Student: The target is the glutathione S-transferase UstS-like C-terminal domain-containing protein from Herpotrichiellaceae.

Its sequence is: MDSRKIADVLESEYPDPALHLESPYQARIEALVGKLLGQIMPIFVPLVPKVFLNPASQKYYVPSRETSLGMALDEYHKGADQALDQARPTIKQIGDMLDENASGPYLQGQEPCYADFIVVSWIRMMDGLGWAETFLACDGGQQIKRLYEASAKWLERDSY

The starting minibinder is: MSEEEEEEEELERKLMEIMEEYFRKALEEADEDDEEAVAALYEAFEYRWMTVIKDLLLNFKLR

All structures and binding effects here are computed estimates, untested by experiment.

Tell me if making L15→R, E43→K and K61→G in the binder compromises binding.

Tutor: Yes, predicted binding is severely compromised. Originally, helix 1's L15 rests on target I6, V9 and L10, helix 2's E43 hydrogen-bonds to target N54 and S57, and helix 3's K61 pairs with target E11 and bonds to the backbone of target Y14 and P17. The mutant cannot be placed reliably, so its contacts are unknown. A charge in a greasy patch and the missing lysine are plausible causes. The start remains the running best.

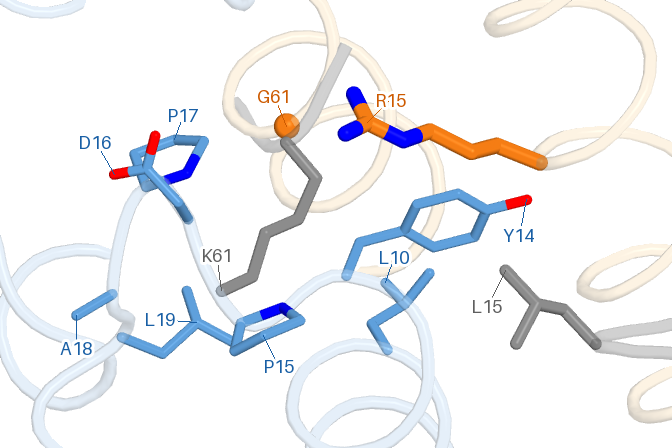
Binder K61→G and L15→R near target L10, Y14 and P17, with old side chains gray, new ones orange and target residues blue. These views use one predicted model apiece and draw its polar contacts as dashes; the discussion ignores those that don't recur across predictions.

Student: Does the E12→D, L58→M, N59→S mutant still hold onto the target as well as before?

Tutor: Yes, and even better in the model. On helix 1, D12 forms a salt bridge with target R157, where E12 had no stable partner, and binder E8 joins in. On helix 3, M58 lies against target L10 and R157, while S59 keeps touching target W154 but gives up asparagine's backbone hydrogen bonds. Engaging R157 may explain the gain, though no substitution is isolated. All three carry forward.

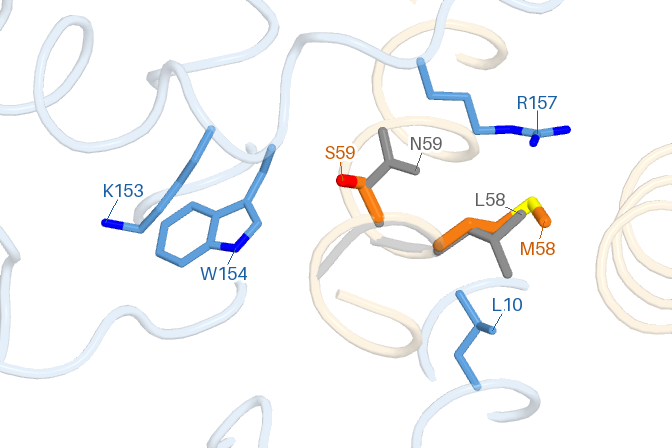
Binder N59→S and L58→M with target L10, W154 and R157.

Student: Say whether E36→F with R48→K hurts or helps binding.

Tutor: Neither, by prediction. Position 36 on helix 2 touches target Y60 either way. On helix 3, lysine keeps arginine's contacts with target F52, M125 and Y160 but loses its bond to the F52 backbone, suggesting that bond is dispensable here. The running best is unchanged.

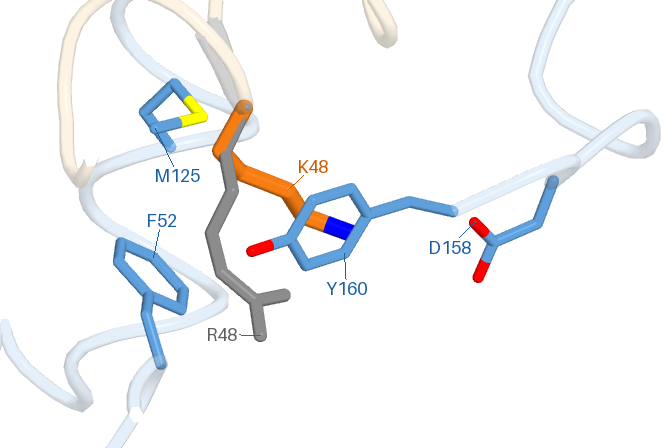
Binder R48→K with target F52, M125 and Y160.

Student: If we make D12→W and I18→Y, do we lose affinity?

Tutor: Yes, predicted affinity falls, so neither helix 1 substitution stays. Tryptophan forfeits the salt bridge to target R157 and only grazes target S159. Tyrosine keeps isoleucine's contact with target V9 but loses target K5. Binder D55 also loses its bridge to R157, so weaker charge pairing may contribute.

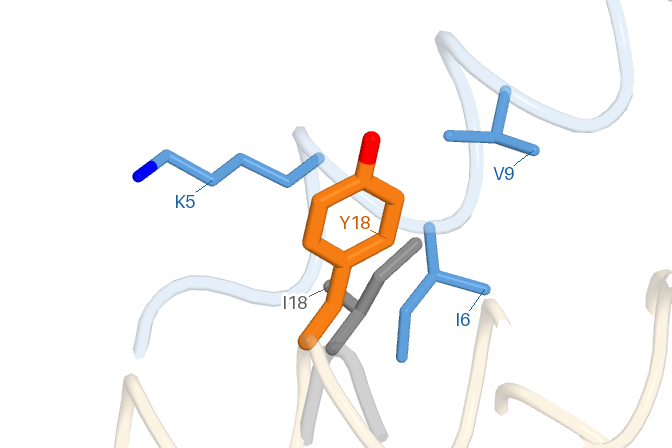
Binder I18→Y with target K5, I6 and V9.

Student: Does combining E36→D, Y42→S and E43→R reduce binding to the target?

Tutor: No, modelled binding holds, though the running best stays. All three sit on helix 2. D36 scarcely reaches target Y60, S42 loses a marginal touch on target Y160, and R43 abandons target L53, N54 and S57. A new salt bridge from binder R48 to target D158 may compensate, or those contacts may matter little.

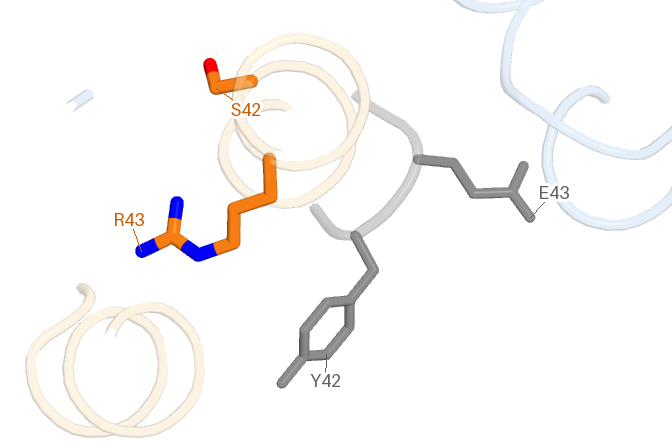
Binder E43→R and Y42→S, with the old binder overlaid on the new pose and no target residue near enough to draw.

Student: Could L11→Y, A37→W and E43→I give the binder a tighter hold?

Tutor: No, a looser hold is predicted, and the mutant is dropped. On helix 1, Y11 loses leucine's packing against target L10 and Y14. On helix 2, W37 trades target Y60 for L69, A72 and L73, and I43 disengages. Since position 43 also disengages in the previous mutant without a net cost, the other substitutions are likelier causes.

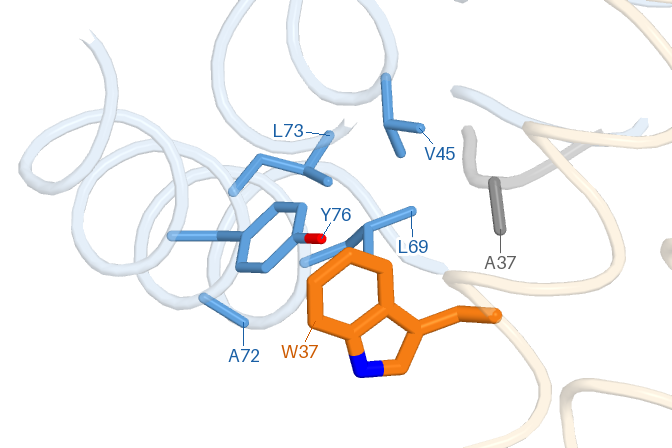
Binder A37→W with target L69, A72 and L73, the old binder overlaid on the new pose.

Student: Tell me if L15→Q with F45→A compromises binding.

Tutor: Yes, computed binding suffers greatly. F45 on helix 3 fills a hydrophobic pocket of target L37, F44, V48, M125, M126 and L129, which alanine hardly reaches. On helix 1, polar Q15 keeps target L10 but loses I6 and V9. Both substitutions remove nonpolar packing, so either could drive the loss, and neither is kept.

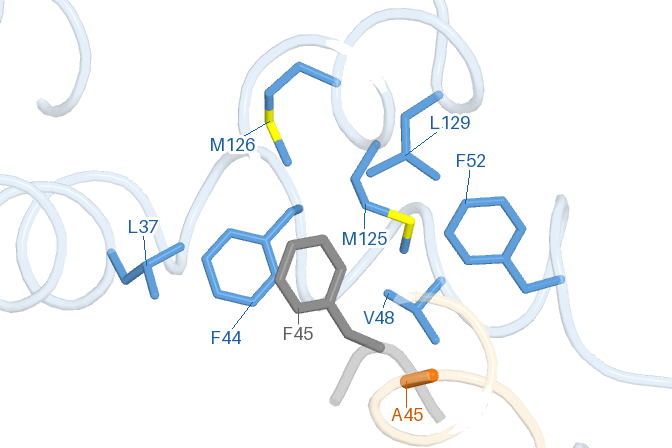
Binder F45→A with target L37, F44, V48 and M125.

Student: Does the E43→Q, F60→Y mutant hold on as well as the running best?

Tutor: Yes, and it is predicted to hold better. On helix 3, the binder's new tyrosine preserves the ring's packing against target P17, L19, P112, F117 and W154 and adds a hydrogen bond to the backbone of target A18, presumably through its hydroxyl. On helix 2, Q43 keeps most of glutamate's contacts. The added bond is a plausible explanation, but the two effects cannot be separated. This becomes the running best.

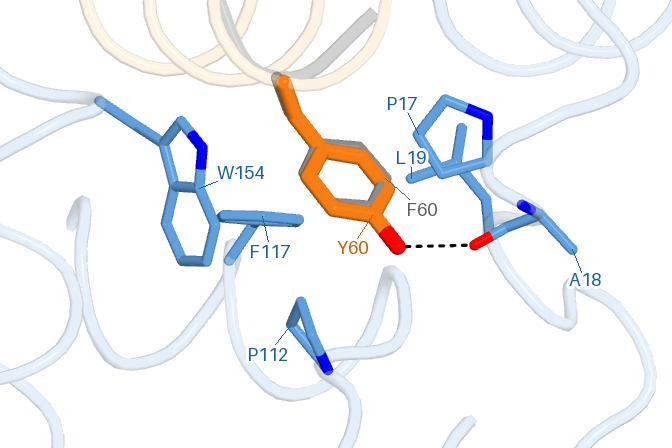
Binder F60→Y with target P17, A18, F117 and W154.

Student: Say whether L15→V with I18→W hurts or helps.

Tutor: It hurts predicted binding, so the running best stands. Shorter V15 still touches target I6 and L10, and bulky W18 touches target K5, but both helix 1 positions lose target V9. This patch seems to need a particular shape as well as hydrophobicity.

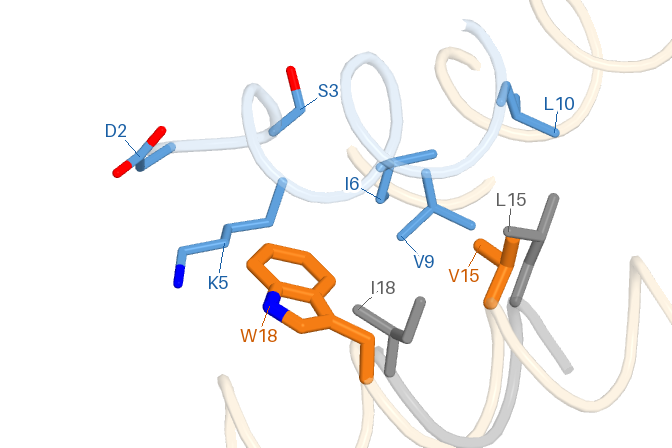
Binder L15→V and I18→W with target K5, I6, V9 and L10.

Student: If we make E36→P and M50→Y, do we lose affinity?

Tutor: No, expected affinity is kept, without a gain to carry forward. Position 36 on helix 2 only skims the target with either residue. On helix 3, tyrosine retains methionine's contacts with target M1, S3 and I6, losing D2, so another large side chain appears acceptable there.

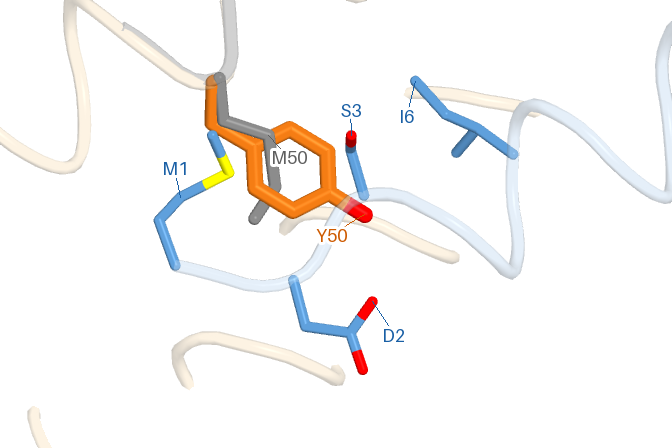
Binder M50→Y with target M1, D2, S3 and I6.

Student: Does A37→V with K54→S reduce binding?

Tutor: Yes, it sharply reduces modelled binding and is discarded. V37 on helix 2 retains little of alanine's contact with target Y60. S54 on helix 3 still meets target I6 but loses lysine's hydrogen bond to target S159. Binder L15 and M50 also shed contacts, hinting at a wider shift, though these changes do not fully explain so large a drop.

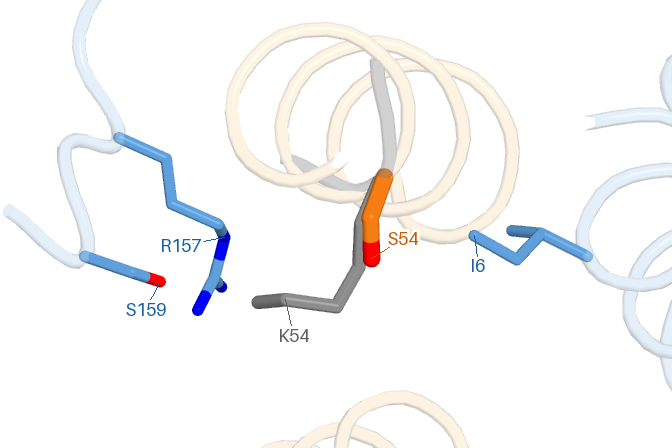
Binder K54→S with target I6, R157 and S159.

Student: Could E36→W and E46→R tighten the hold?

Tutor: No, the computed hold is looser, and neither is retained. W36 on helix 2 reaches target R65. On helix 3, R46 loses glutamate's packing and backbone hydrogen bond with target M1 and merely brushes target D2. Position 36 tolerates other residues, which points toward position 46 without clearing the tryptophan.

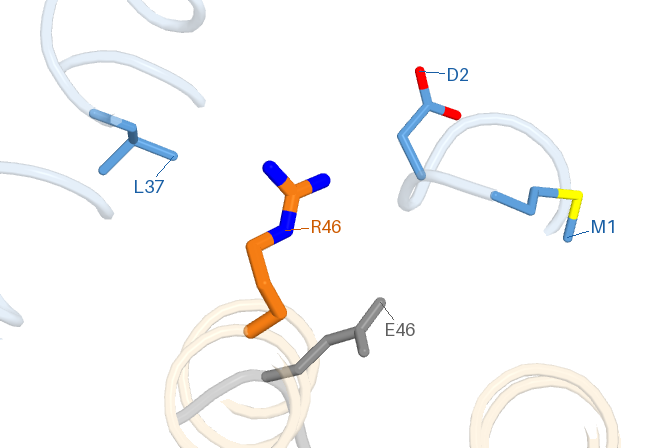
Binder E46→R with target M1, D2 and L37.

Student: Tell me if F45→L with R48→F compromises binding.

Tutor: Yes, heavily, according to the prediction. On helix 3, L45 keeps target F44, V48 and M125 but no longer reaches L37, M126 or L129. F48 keeps arginine's packing partners without the bond to target F52. Lysine at 48 also lacks that bond and is tolerated, so an underfilled pocket at 45 is the likelier cause. The running best stays.

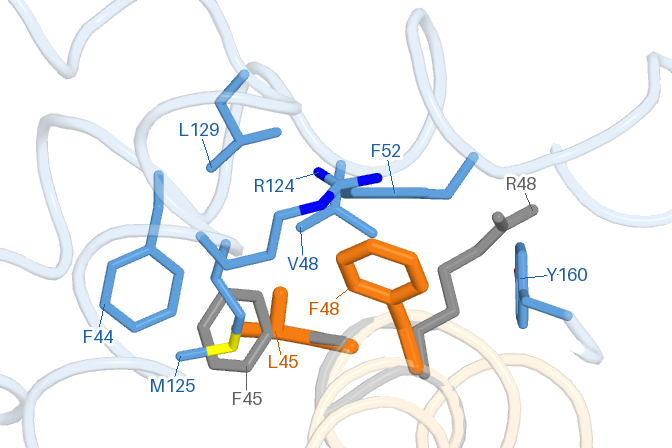
Binder F45→L and R48→F with target F44, V48, F52 and M125.

Student: Does the E8→R, L56→V mutant still hold on as well?

Tutor: No, it is predicted to hold less well and is set aside. On helix 1, R8 replaces a salt bridge to target R157 with neighboring positive charges, and binder D12 loses its bridge too. On helix 3, shorter V56 keeps target F117, W154 and L155 but misses V120 and S121. Repulsion and thinner packing could both contribute.

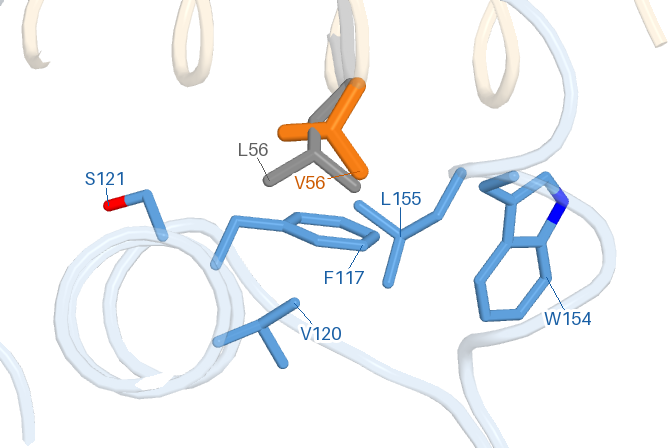
Binder L56→V with target F117, V120, S121 and W154.

Student: Say whether E8→V, A39→E and M50→N together hurt or help.

Tutor: They hurt modelled binding, so none is kept. On helix 1, V8 touches target Y160, but both it and D12 lack the bridges to target R157. On helix 3, N50 exchanges methionine's broad packing for a hydrogen bond to the backbone of target S3. E39 on helix 2 gains a bond to target N54, apparently too little to compensate.

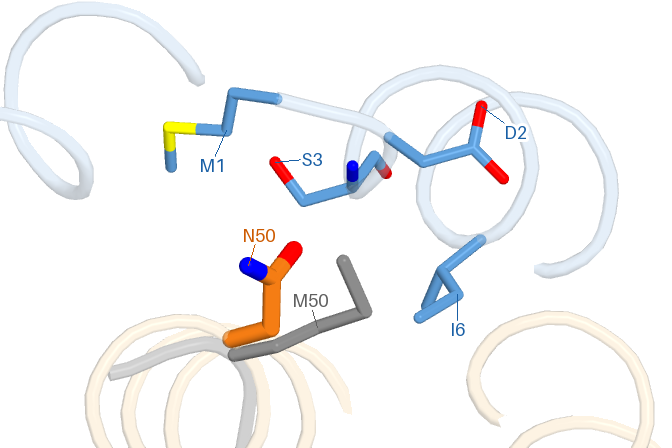
Binder M50→N with target M1, D2, S3 and I6.

Student: If we make Q43→L and D55→Q, do we lose affinity?

Tutor: Yes, expected affinity falls, leaving the running best in place. D55 on helix 3 pairs with target R157 and hydrogen-bonds to target S159, whereas neutral Q55 bonds only to the backbone of target D158. Binder D12 loses its bridge as well. L43 on helix 2 disengages, but arginine does so without a net penalty, making the lost charge pairs the stronger suspect.

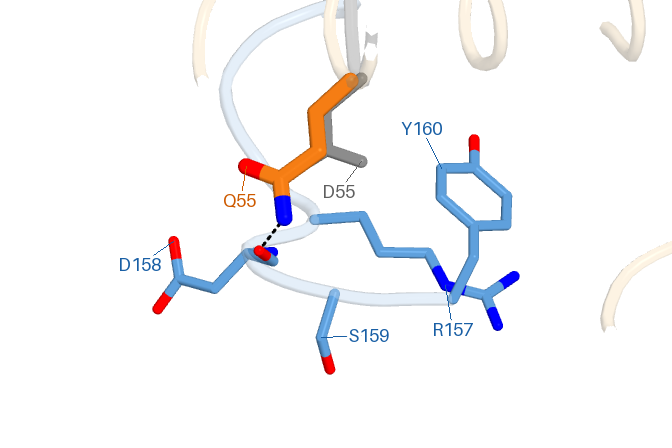
Binder D55→Q with target R157, D158 and S159.

Student: Which design is best overall?

Tutor: The one carrying E12→D, E43→Q, L58→M, N59→S and F60→Y. It is predicted to bind far better than the start, with a confidently modelled interface.

Its sequence is: MSEEEEEEEELDRKLMEIMEEYFRKALEEADEDDEEAVAALYQAFEYRWMTVIKDLLMSYKLR

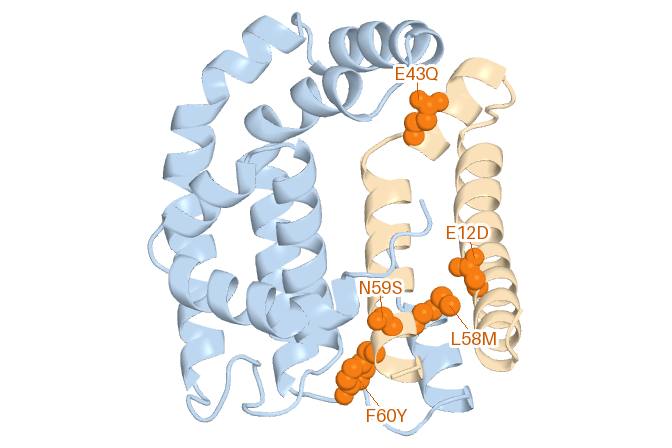
The final complex, with the target pale blue, the binder pale orange and side chains that differ from the start as orange spheres.

Student: What does this target want from a binder?

Tutor: The predictions favor a hydrophobic core on binder helix 3: phenylalanine filling the pocket at 45, a large side chain at 50, leucine at 56 and tyrosine at 60, offering a ring and a hydrogen bond. Binder W49 and L57 also pack extensively but are never varied. On helix 1, they favor aliphatic L11, L15 and I18 against the target's first helix and the adjoining Y14.

Around that core, they favor acids at binder positions 8, 12 and 55 facing target R157, along with keeping A37, E46, K54 and K61. Binder position 36 looks permissive, and glutamine suits 43. Because the substitutions come in groups, these preferences are inferences, but the models argue against shrinking the core side chains, putting polar or bulky residues on helix 1's greasy face, and neutralizing or reversing the charges around target R157.